Substitutions in a minibinder against a clostridial DUF3298 domain-containing protein

The starting design was a 93-residue helical minibinder that lay against a DUF3298 domain-containing protein from Clostridia. All structures and effects described here were predicted by computer, and none was measured.

Target sequence: MRTYQMNGKPEILEFTNYERMDEEKLFSNVYERLKENSDISIGEKQTGPSEDFYECTFSGSPFILFFDIDYGPSVYAESPEVMQELIHYFELPTNI

Starting binder: MSEEEREEELRRRVERRRERRKAYLRYLRSLIEEFRRNERLRRFADELEEIYRLYEELLGRLGLDEREIARESRDILIEYWKVMRRVREVMAQ

Structure prediction before any mutation:
Amino acid sequence: MRTYQMNGKPEILEFTNYERMDEEKLFSNVYERLKENSDISIGEKQTGPSEDFYECTFSGSPFILFFDIDYGPSVYAESPEVMQELIHYFELPTNI
Amino acid sequence: MSEEEREEELRRRVERRRERRKAYLRYLRSLIEEFRRNERLRRFADELEEIYRLYEELLGRLGLDEREIARESRDILIEYWKVMRRVREVMAQ
């Protein structure tokens, strides 16, 4: 799964939508990929003004998963280390 | 599908999102009032007032498309989350 850090905002991770799939479907793929990793926890869905969001952890370190119908899935990670772990994870093949 | 049907569908989608955003501002106002009544949380009420002001200003801008509005809203939501993280730390003491 391809990702990129937002220009000028390295703490925001976006997902490349090569196949121009529905943003809901792209989010479902991201959500399921995170769920497959036992070091990642995904909190309950919370409602923001435009987006849904989930408080998550990667090995106990926090990040936020967002979903918005217009911008799709994205991640906020305050820690550069957590951000790099997430980028690396998404680049790995599924089930390896 | 006719062009009229597409245009109406897009209009309804924009309206639903604007209604959701307005409802969120009402929620935030209620939360600010709650925090002002709580001695331990009162200090966070001013920070939430700033969050409210930023969001109100965003919704008042003309010329932004919905995706730009949503991305700027995300920035404000991150700041809201940072405030609420500290609130939770206070409440855990």

Binder helix 1 ran along the target loops at G48–E51 and I69–D70, and Y55 from helix 2 rested on target P49. Helix 3 crossed the target's strands, placing L77, I78 and W81 over a hydrophobic patch formed by target F53, I64, F66 and Y76, with salt bridges around the edge. Each mutant was built on and compared with the template, the best design up to that point.

The first mutant was R20->N + Y24->T + R74->M. R20 had bonded to the target's loop backbone and D52, Y24 had covered target G48 and P49, and R74 had met target E14, F66, Y71 and S74. With these in place, predicted engagement was far worse than the template's. N20 and T24 reached only target P49, and M74 made only nonpolar contacts. Lost polar bonds and thinner loop coverage may both have contributed.

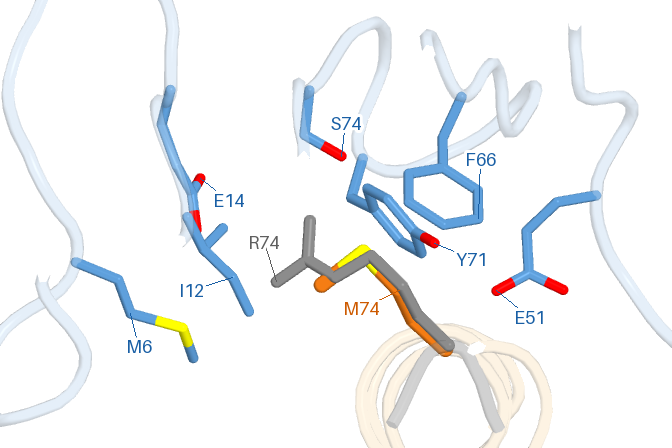
R74->M near target E14, F66 and S74, with the old side chain gray, the new one orange and target residues blue. Each close-up shows one of several predicted models, with close polar atoms joined by dashes; the text goes by what most predictions agree on, which may be fewer bonds.

R20->F + Y24->K + D75->E changed the same loop-binding pair and the partner of target K9. Modelled binding was far worse than that of the template. The binder could not be placed reliably, so no contacts explained the result.

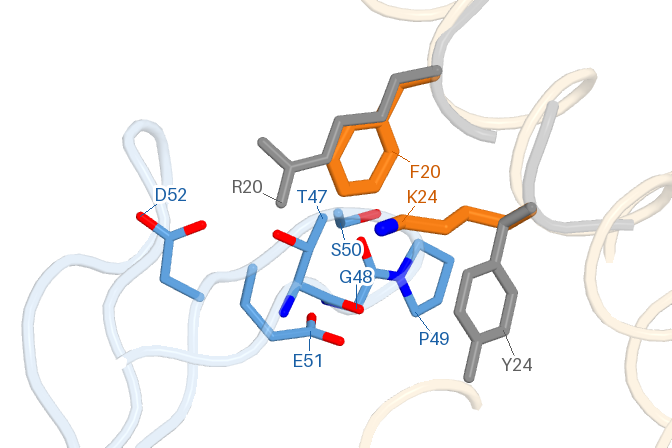
R20->F + Y24->K laid onto the template's pose, beside target T47–D52.

R21->F replaced an arginine that lay against target P49 and hydrogen-bonded to target S50. The substitution favored predicted binding and was carried forward. F21 packed against both residues, while binder R17 took up a hydrogen bond to target S50. A flat aromatic ring probably suited the proline surface better than a flexible, charged chain.

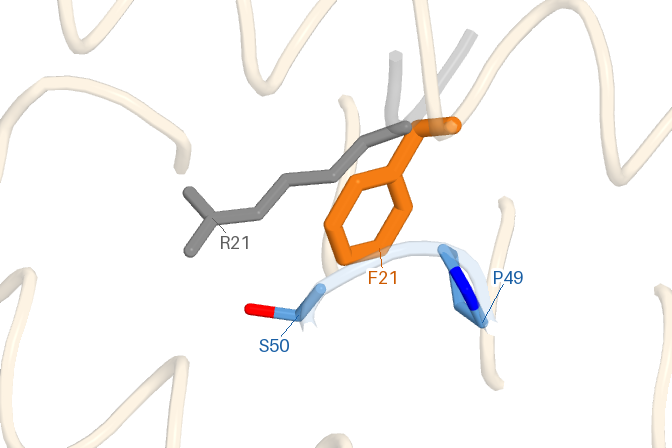
R21->F beside target P49 and S50.

In L10->H + R20->N + W81->V, L10 had no lasting contact, R20 had held the target loop, and W81 had spanned target E55, P62, I64 and Y76. Computed recognition improved, and this became the template. V81 settled against target F53, E55 and I64, N20 grazed target P49, and H10 stayed clear. Valine may have fitted the patch more easily, though its effect was not isolated. The polar bonds of R20 appeared dispensable here.

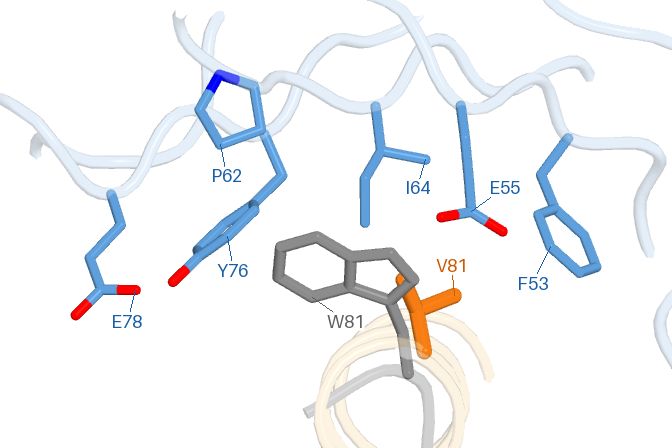
W81->V over target F53, E55, P62 and I64.

R17->M + Y55->V + L77->V altered the partner of target D68 and D70, a contact with target P49, and a leucine touching target G48, E51, F53 and F66. The target was predicted to be engaged better, and all three were kept in the template. V77 touched just target F53 and F66, V55 retained target P49, and M17 skimmed the loop. Binder R16 now paired with target D70, perhaps compensating for R17 while the smaller side chains eased packing.

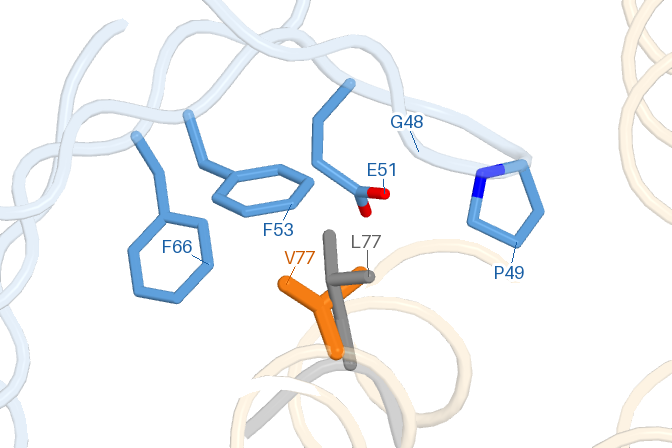
L77->V near target E51, F53 and F66.

F21->W + R74->M + R88->K involved the ring on target P49, the arginine bonded to target E14, E51 and S74, and the partner of target E55. Expected binding fell far below the template's. W21 added hydrogen bonds to the loop and K88 kept its salt bridge, but M74 retained only packing on target I12 and F66. Lost polar bonds or the larger ring could have been responsible.

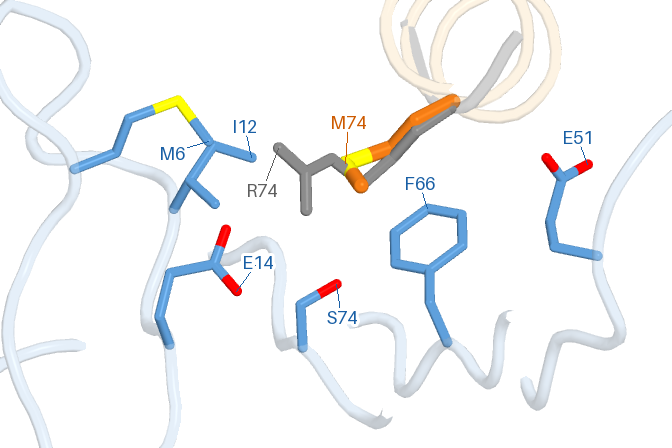
R74->M near target I12, E14, E51 and F66.

Before R16->Q + N20->Y + R85->Y, these positions had touched target D70, P49 (lightly) and P62, respectively. The set disfavored modelled binding. Q16 and Y85 lost steady contact, and Y20 gained nothing appreciable. Removing two positive charges near an acidic surface was a plausible cost.

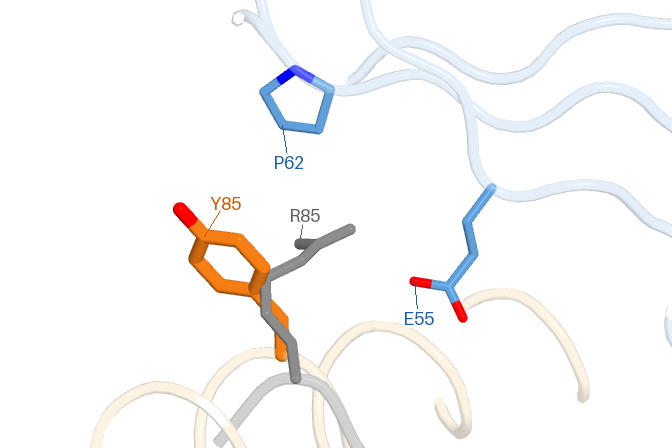
R85->Y near target E55 and P62.

Y24->T + E66->L + R74->M replaced the tyrosine across target T47–P49, a glutamate brushing target Y71, and the partner of target E14. Predicted recognition was poorer than in the template. T24 held only target P49, L66 stayed marginal, and M74 again made no polar bonds. The changes at 24 and 74 were the likelier causes, but could not be separated.

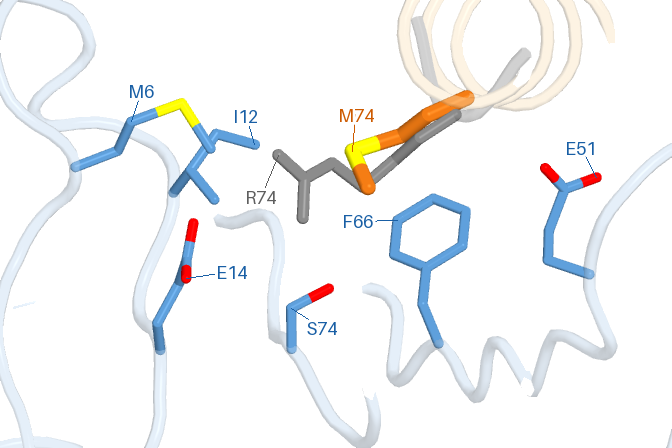
R74->M among target E14, E51, F66 and S74.

R13->F + V55->A + R88->Y changed the contacts with target D70, P49 and E55, respectively. In the model, the target was engaged less well than by the template. F13 lay on target I69 and D70, while A55 and Y88 had no steady partner. The new packing apparently did not repay the lost salt bridges, which included that of binder R16.

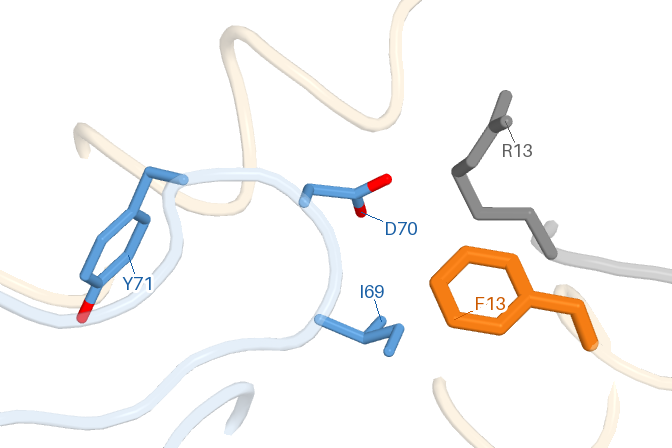
R13->F beside target I69, D70 and Y71.

For F21->W + K82->E + R85->E, the old residues had sat on target P49 and S50, near target Y76 and E78, and on target P62. Computed binding was far weaker than the template's. E82 ended up near target E78 and E85 near target E55, suggesting charge repulsion. W21 again hydrogen-bonded to the loop, and its share remained unclear.

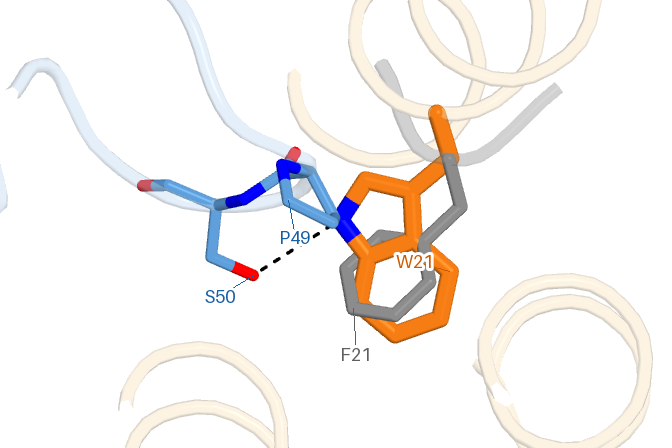
F21->W beside target P49 and S50.

E66->R + V77->A + Y80->G changed a marginal neighbor of target Y71 and two residues on target F53, with V77 also on target F66. Together they were predicted to disfavor binding. R66 paired with target D70 as binder R16 let go, A77 made only glancing contacts, and G80 had no steady ones. Uncovering target F53 probably hurt, and glycine may have weakened the helix.

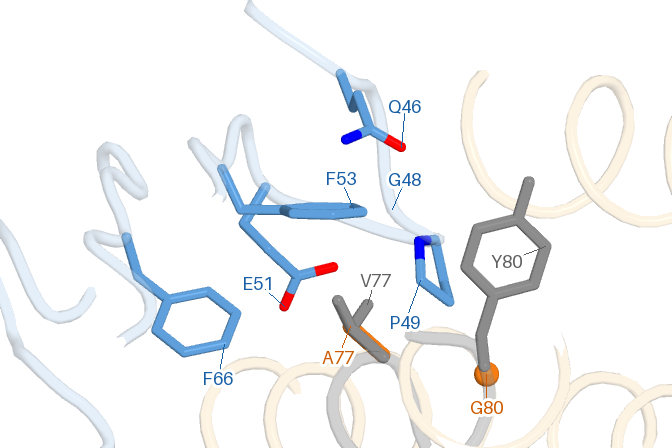
V77->A + Y80->G near target E51, F53 and F66.

V77->A was then tested alone, shortening the side chain on target F53 and F66. Modelled recognition was about equal to that of the template, which kept V77. A77 still reached target F53. This suggested that the preceding loss came from E66->R, Y80->G or the combination.

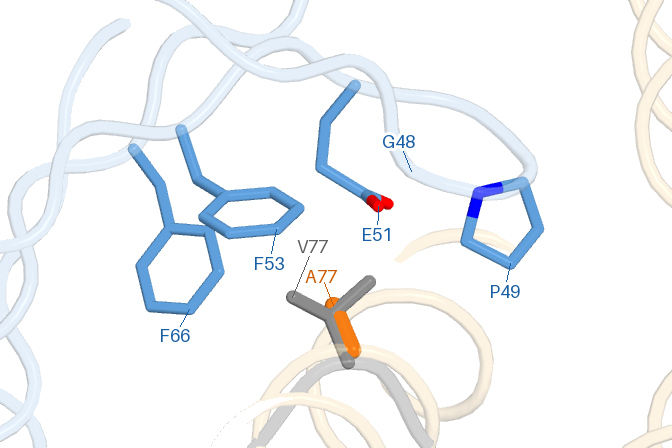
V77->A over target F53 and F66.

R13->N + D75->Y + V81->M replaced the partners of target D70 and K9 and the valine on target F53, E55 and I64. With these in place, predicted engagement was far worse than the template's. N13 scarcely reached target D70, Y75 met target K9, E11 and I12, and M81 kept the valine's neighbors. Lost salt bridges were a likely cause, possibly with crowding at 81.

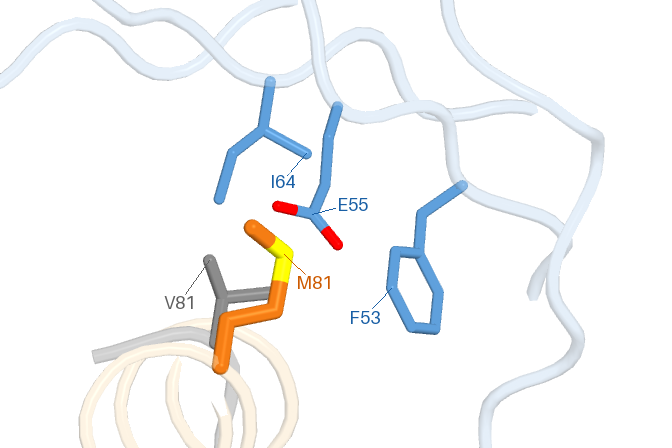
V81->M over target F53, E55 and I64.

In R13->M + R74->H + R85->H, the arginines had contacted target D70, the surface around target E14 and F66, and target P62. Expected binding was on par with the template, which was retained. M13 lay against target D70, H74 hydrogen-bonded to target E51 and touched target F66, and H85 lost contact. Histidine's polar bonds may have stood in for those of R74, and the salt bridges at 13 and 74 did not appear essential.

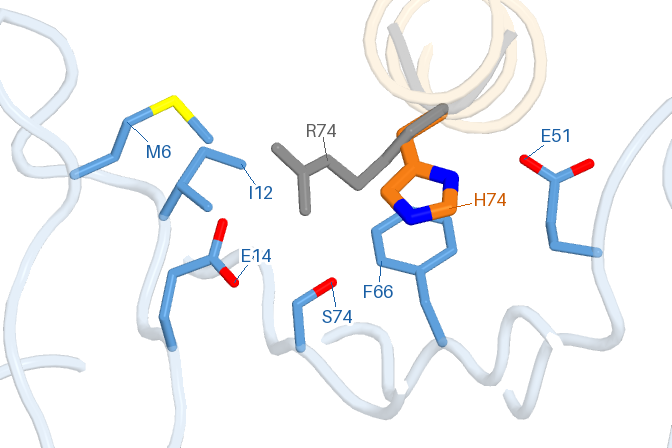
R74->H near target E14, E51 and F66.

F21->L + R67->Y + R74->Y changed residues that had held target P49 and S50, target Y71, and the target E14 region. Computed recognition was far poorer than in the template. The binder shifted, L21 and Y67 disengaged, and Y74 met target M6, I12 and S74. Losing several anchors together probably unseated it.

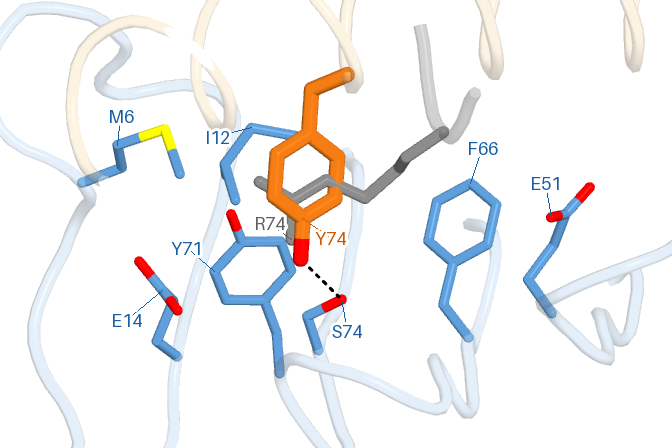
R74->Y near target M6, I12, E14 and S74.

R67->H + A70->L + D75->E altered two residues on target Y71 and the partner of target K9. The set disfavored predicted binding. H67 kept its packing but lost the backbone hydrogen bond, L70 extended to target E51, and E75 kept its salt bridge. Binder F21 and V55 lost loop contacts, so the bulkier leucine may have disturbed the fit.

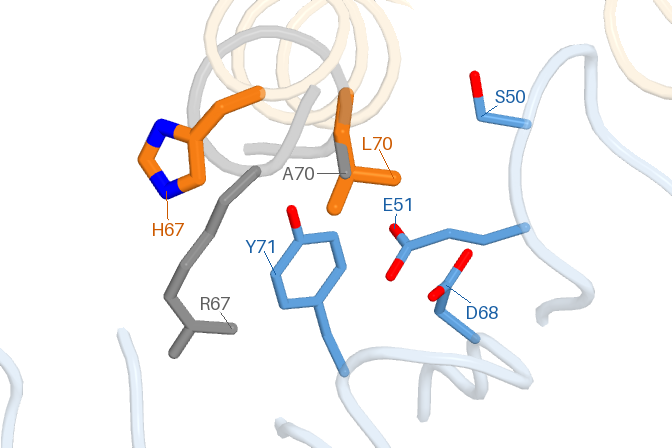
R67->H + A70->L near target E51 and Y71.

The best design was the template carrying L10->H + R17->M + R20->N + R21->F + Y55->V + L77->V + W81->V, predicted to bind far better than the starting design.

Final binder: MSEEEREEEHRRRVERMRENFKAYLRYLRSLIEEFRRNERLRRFADELEEIYRLVEELLGRLGLDEREIARESRDIVIEYVKVMRRVREVMAQ

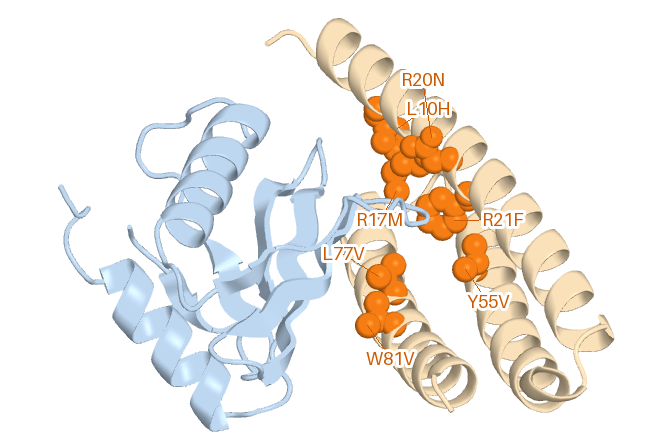
The final complex, with the target pale blue, the binder pale orange and side chains that differ from the start as orange spheres.

Overall, the predictions favored a binder that covered the target P49 loop with F21, Y24 and V55, and the target's hydrophobic strands with V77, I78, Y80 and V81. Phenylalanine at 21 was the only gain isolated by a single substitution. Compact side chains suited 77 and 81, with alanine tolerated at 77. Binder position 74 did best with a residue that both packed on target F66 and made polar bonds, either arginine or histidine. Around the edge, the favored arrangement had R67 and a small A70 on target Y71, positive charges near target D70 and E55, and D75 opposite target K9. On the less certain evidence of combined substitutions, the predictions argued against acidic residues at binder positions 82 and 85, methionine or tyrosine at 74, tryptophan or leucine at 21, and removal of the aromatic rings at 24 and 80.